Mutating a minibinder against an SCP2 domain protein

The target is an SCP2 domain-containing protein from Pseudonocardiaceae.

Target sequence: MSEFGGALDEFADGLDVGALTPEQFLRLLDTLHMLEDSGAGASLSALSTEVLARVVGRTSKQQLRVACEHPRLRPVLLREVFRRMSEQLVPERVKYVTLVVAWRFPDGEGDYERFYTLIEDGRCSWSTRPYEHVDTTITVEADDFLRMATGNVGVPAMFITGKIKVRGDYTPALRLVGYFDLPKPA

Starting binder: MKKKKDEDEDESEEDKKKKKKKRKEKLKKILKYVEDMYEEEENKGENNDFYKLLIKFLIKLIKKALKS

This is the structural model for those sequences.
Amino acid sequence: MSEFGGALDEFADGLDVGALTPEQFLRLLDTLHMLEDSGAGASLSALSTEVLARVVGRTSKQQLRVACEHPRLRPVLLREVFRRMSEQLVPERVKYVTLVVAWRFPDGEGDYERFYTLIEDGRCSWSTRPYEHVDTTITVEADDFLRMATGNVGVPAMFITGKIKVRGDYTPALRLVGYFDLPKPA
Amino acid sequence: MKKKKDEDEDESEEDKKKKKKKRKEKLKKILKYVEDMYEEEENKGENNDFYKLLIKFLIKLIKKALKS
Repeated sequence: MSEFGGALDEFADGLDVGALTPEQFLRLLDTLHMLEDSGAGASLSALSTEVLARVVGRTSKQQLRVACEHPRLRPVLLREVFRRMSEQLVPERVKYVTLVVAWRFPDGEGDYERFYTLIEDGRCSWSTRPYEHVDTTITVEADDFLRMATGNVGVPAMFITGKIKVRGDYTPALRLVGYFDLPKPA
Repeated sequence: MKKKKDEDEDESEEDKKKKKKKRKEKLKKILKYVEDMYEEEENKGENNDFYKLLIKFLIKLIKKALKS
């Protein structure tokens, strides 16, 4: 049962992130995660996608980076964004698309956290299990990915600023975000 | 059988009470953590009033959840 659902959405949407240091921002996010873990129903998954996108758009680089580097929050944030993005696939735009994309998120230790997007038969799914064949590998920092996947930064800007590294077929990487009806934060 | 149903219902009610107690224990630990967070900010030479208001809001929510 969600004891915080509507209050959490309102709290998050009203959050003036500019008034917080990165450490204060992280402490608040970690507290919200602990509340979810307690079974109170307060969670990132309870936020509307539009509120999440607006919050991400308001964060500083350091704020979002510390959240994405946090061991407990990083997997929660990435899984939540992949879940929402997969649900936002526009089937008409992928009518003839069969595609496996490998995502690599540098972990700061010389290794990567790996996710996979499968688009097939007008459907999108995500996984942490590797595929034998991958069409395109995208290397991107987790915080930059969150900005892109929430509609806060476009793919062309990501290429121009050097935030995306692509191996394999570039065409799917350029088109990929266009397959989804991502949020459009103001 | 009614007795079997009553026993299953009683076991379910005991399971619900166990889960509720466990949740309240976790919430009390989180409440202590958040109260300490407020105190830490209060004890700084320069503290953030907006951050303190957010912490107080969370404390209020947790206390309300503990009373449910």

Every structure and effect described here comes from computational prediction, not from measurement.

What does A65→L do to the binder? A65, on its second helix, rests against the target's F4. The mutation is predicted to be neutral. Leucine meets the same ring, apparently adding little, although binder K64 gains a salt bridge to target E3. The starting design remains the parent, the best so far against which each mutant is compared.

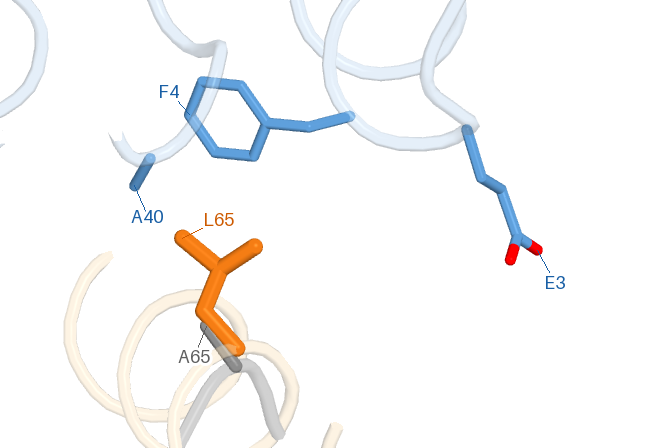
A65→L near target E3, F4 and A40, with the old side chain gray, the new one orange and target residues blue. The close-ups each come from a single predicted structure, whose polar contacts are dashed; the text counts only contacts that most of the models share.

How does K3→P + L27→Q + L54→V fare? K3 makes no lasting contact, first-helix L27 touches target A40, and second-helix L54 lies against target F11, L15, L20 and L28. Predicted affinity is higher, and this becomes the parent. P3 stays off the interface, Q27 hydrogen-bonds to target S38, and V54 keeps F11 and L28. Binder L58 now reaches target L28 and L32, perhaps because valine leaves more room, but no single mutation can be credited.

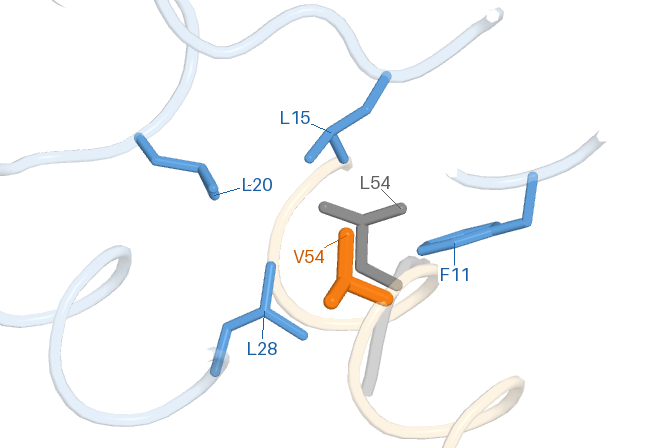
L54→V among target F11, L15, L20 and L28.

What about Q27→Y + F57→L? Q27 bonds to target S38, while F57, on the second helix, covers target L8 and F11. The modelled interface deteriorates, so the parent stays. Tyrosine leans on the target's L35 and S38 without the hydrogen bond, leucine misses L8, and binder N48 loses its bonds to target A19 and Q24. Any of these losses could contribute.

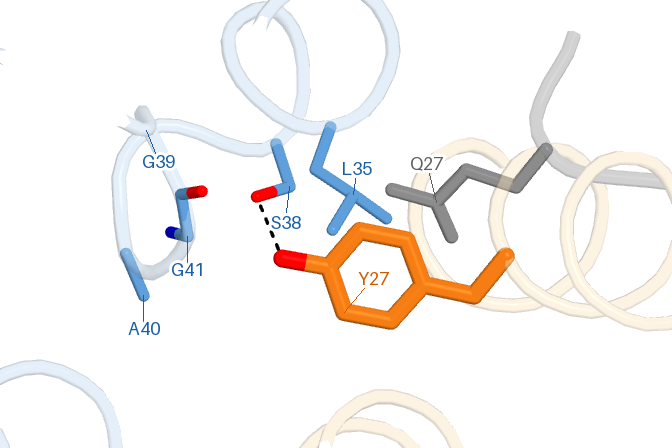
Q27→Y beside target L35, S38, G39, A40 and G41.

Where does F57→H + I62→L lead? F57 again starts against target L8 and F11, and I62, further along the helix, against target L35. The pair is predicted to be strongly deleterious and is dropped. L62 still meets L35, but H57 retains only F11, and binder L58 loses target L28 and L32. Polar histidine may suit this greasy patch poorly, though the altered branching at 62 could also matter.

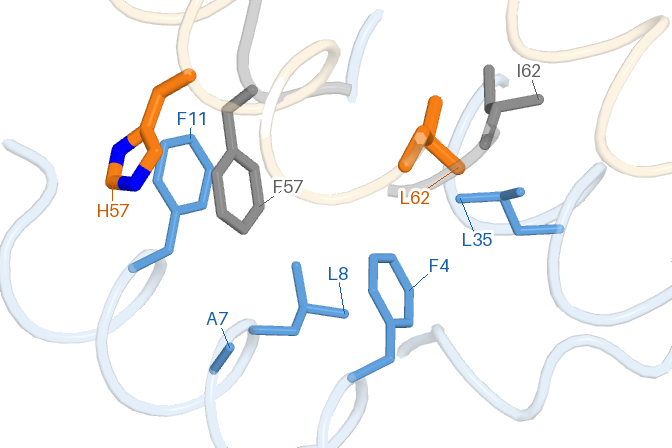
F57→H + I62→L with target F4, A7, L8, F11 and L35.

And Y51→W? Early in the second helix, Y51 contacts target L20 and Q24. This mutation is predicted to be beneficial, giving a new parent. Tryptophan keeps both partners and extends to target R27. Its broader ring probably covers more surface, enough to offset the loss of binder N48's hydrogen bonds.

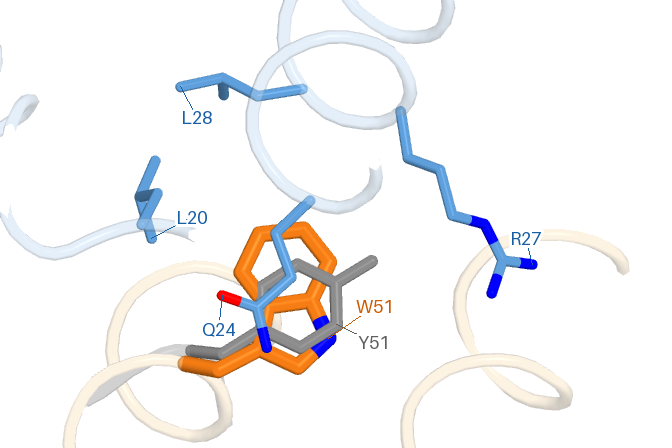
Y51→W against target L20, Q24, R27 and L28.

What happens with A65→M? The alanine only grazes target F4, L35 and A40. Predicted affinity is essentially unchanged, and the parent is kept. Methionine settles against all three and target A42, yet the fuller contact brings no clear gain.

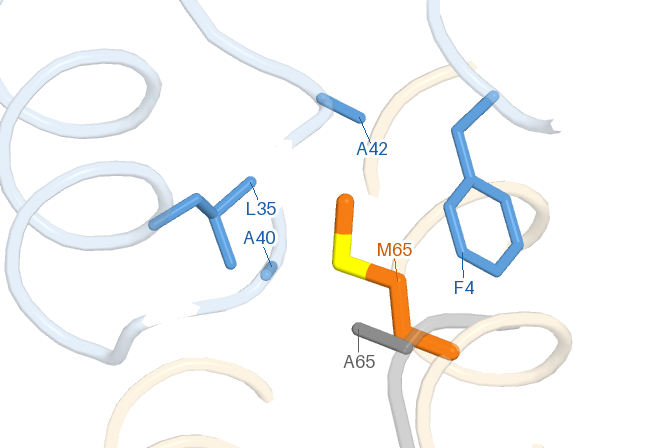
A65→M among target F4, L35, A40 and A42.

How does the binder respond to V54→A? The valine touches target F11 and L28. The modelled interface holds steady, and valine stays. Alanine makes only glancing contact, but binder W51 picks up target L28 and N48 recovers its hydrogen bonds, so the neighbours may compensate.

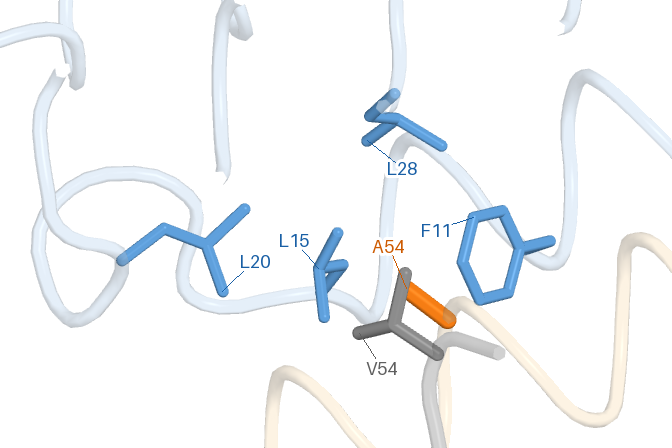
V54→A facing target F11, L15, L20 and L28.

What comes of M37→R + I62→M? M37, on the first helix, lies along target R27, and I62 meets target L35. Predicted affinity is far lower, and the mutant is discarded. It cannot be placed reliably on the target, so there are no contacts to interpret. Arginine beside R27 could cause charge repulsion, and flexible methionine may fit L35 less well than isoleucine.

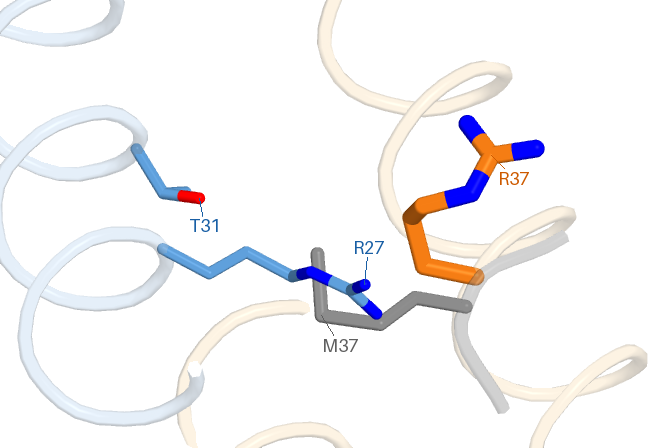
M37→R near target R27 and T31.

Does F50→Y make a difference? At the start of the second helix, F50 spreads over target L15, D16, A19 and L20. The change is predicted to be neutral and is not retained. Tyrosine preserves those contacts and hydrogen-bonds to the D16 backbone, a bond that may merely replace one with water.

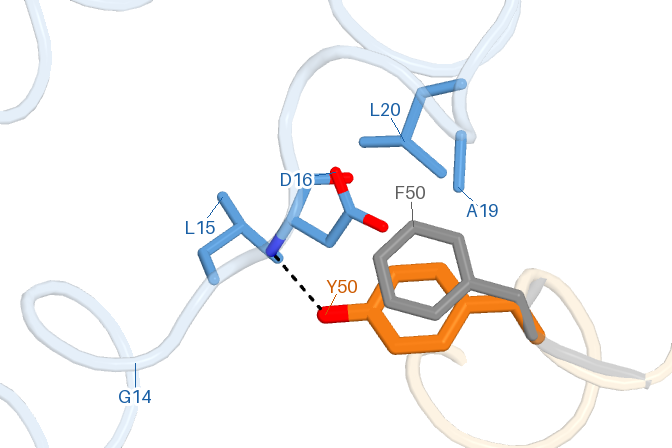
F50→Y alongside target G14, L15, D16, A19 and L20.

What is the effect of I30→L + Y33→H? Both first-helix residues touch target M34. Predicted affinity stays about level, leaving the parent in place. L30 adds target L35, while H33 has no stable partner. A gain and a loss may cancel, or neither may matter much.

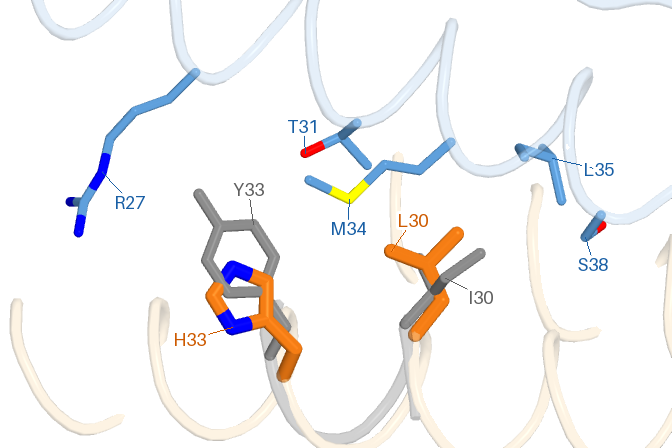
I30→L + Y33→H with target R27, T31, M34, L35 and S38.

How about Q27→L + S68→A? Q27 bonds to target S38, and S68, the binder's last residue, has no consistent contact. The modelled interface neither improves nor deteriorates, so neither mutation is kept. Leucine trades the hydrogen bond for contact with target A40, and A68 just brushes target F4. The S38 bond therefore seems dispensable here.

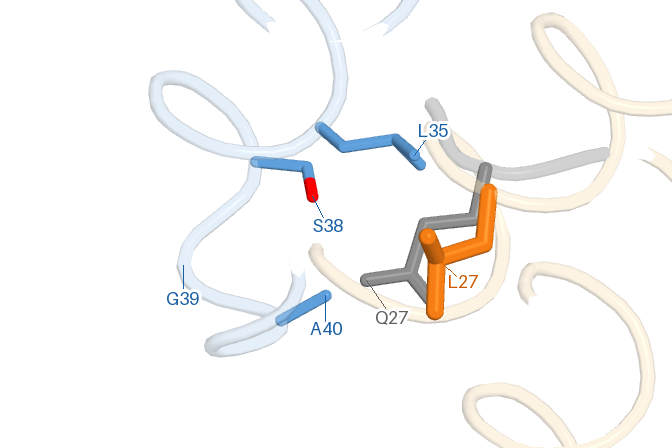
Q27→L beside target L35, S38, G39 and A40.

What does F50→T + A65→M bring? F50 covers target L15, D16, A19 and L20, while A65 skims target F4, L35 and A40. The modelled interface improves, and this mutant becomes the parent. T50 keeps A19 and L20, M65 nestles among F4, L35, A40 and A42, and binder N48 again bonds to target A19 and Q24. Since A65→M alone was neutral, the gain probably needs threonine, alone or together with methionine. Its small size may let the adjoining loop settle.

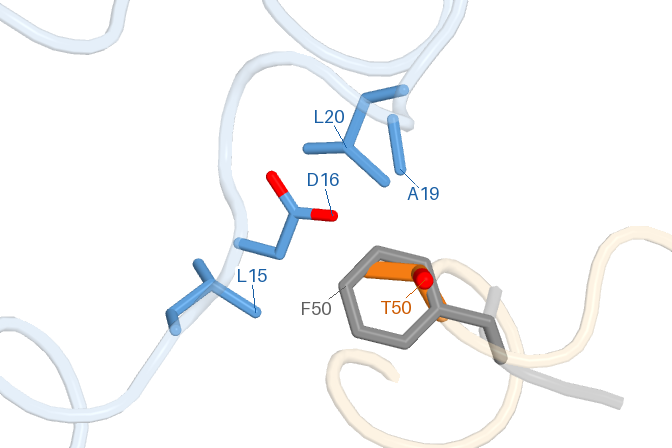
F50→T next to target L15, D16, A19 and L20.

What follows from Q27→L + N48→K + M65→Q? Q27 bonds to target S38, N48 in the loop between the helices bonds to target Q24 and the A19 backbone, and M65 touches target F4, L35, A40 and A42. The combination is predicted to be deleterious and is set aside. L27 makes only faint contact, K48 finds no lasting partner, and Q65 loses L35 and A42. Leucine at 27 was tolerated earlier, which casts suspicion on the long lysine or on polar glutamine in a hydrophobic patch.

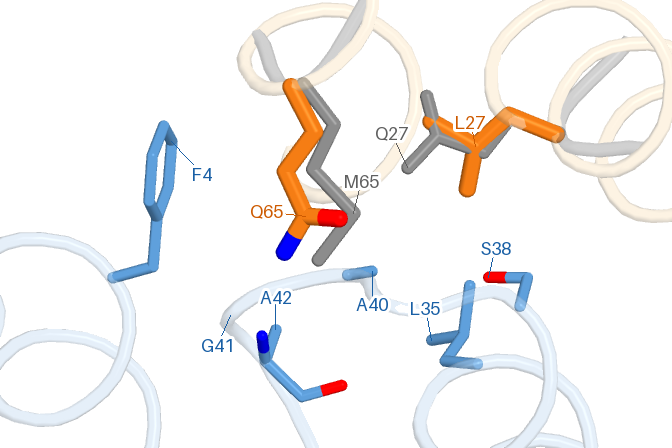
M65→Q + Q27→L with target F4, L35, S38, A40, G41 and A42.

How does Q27→M + I30→Q turn out? Q27 has its bond to target S38, and I30 sits against target M34 and L35. Predicted affinity is lower, so the parent stands. M27 hardly reaches the target, and binder K64 loses its salt bridge to target E3. Q30 keeps isoleucine's partners, but placing an amide against these oily side chains is plausibly costly.

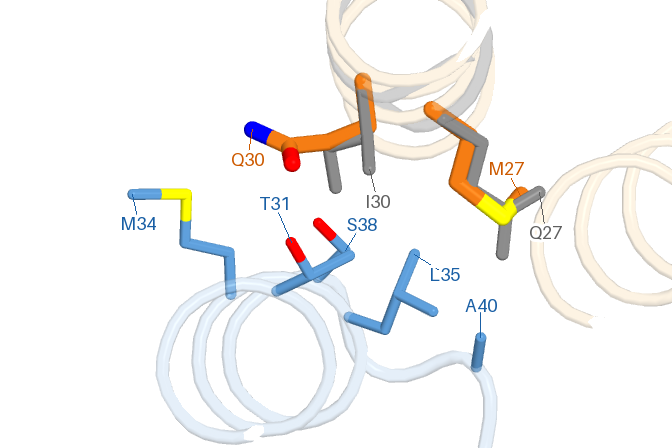
I30→Q + Q27→M with target T31, M34, L35, S38 and A40.

And what of L53→R + F57→L + L61→M? Along the second helix, L53 grazes target F11, F57 spans target A7, L8 and F11, and L61 contacts target F4. The modelled interface deteriorates, and the mutant is not kept. R53 has no steady partner, L57 holds only F11, and M61 touches F4 only lightly. Thinner hydrophobic packing is a likely cause, though the individual effects cannot be separated.

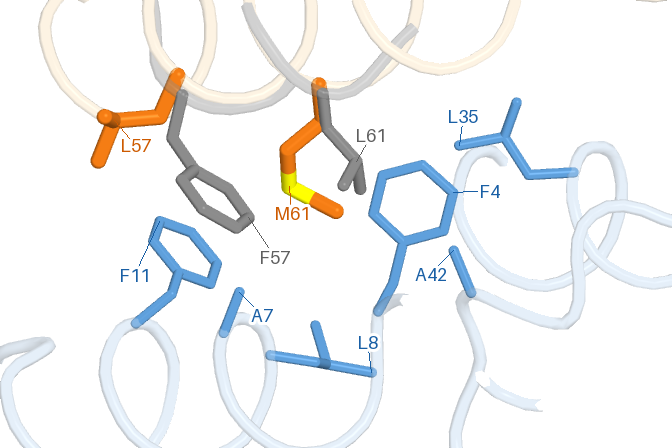
L61→M + F57→L with target F4, A7, L8, F11, L35 and A42.

The best design carries K3→P + L27→Q + F50→T + Y51→W + L54→V + A65→M. Its interface is modelled with confidence, and its predicted affinity is far higher than that of the starting binder.

Final binder: MKPKKDEDEDESEEDKKKKKKKRKEKQKKILKYVEDMYEEEENKGENNDTWKLVIKFLIKLIKKMLKS

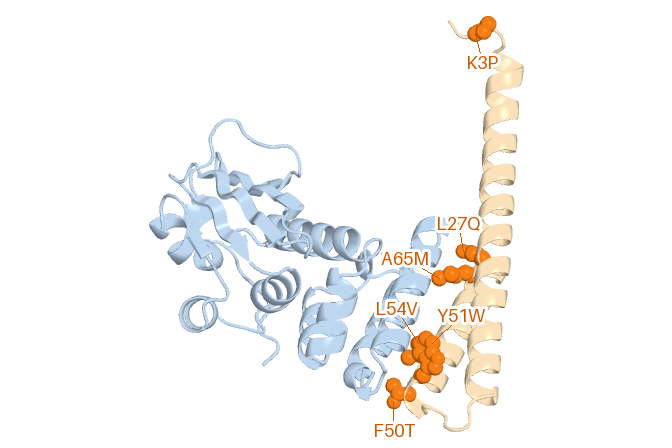
The final complex, with the target pale blue, the binder pale orange and the changed side chains as orange spheres.

For this target, the predictions favor a largely hydrophobic second helix. The clearest single gain is tryptophan at binder position 51, against target L20, Q24 and R27. Small side chains suffice at 54, and threonine at 50 is favored when paired with methionine at 65. Binder L58 covers target L28, and L61 covers F4. F57 over target A7, L8 and F11 and I62 against L35 look worth preserving: every mutant replacing either fares worse, though always alongside other mutations.

On the first helix, the predictions favor isoleucine or leucine at 30 for target M34 and L35, and uncharged M37 beside target R27. Polar contacts complete the interface, with binder Q27 bonding to S38, N48 to A19 and Q24, E40 to R27 and K64 to E3, although the Q27 and N48 bonds can be lost without a predicted penalty. The combined mutants suggest avoiding polar side chains at 30, 57 and 65, and positive charge facing target R27.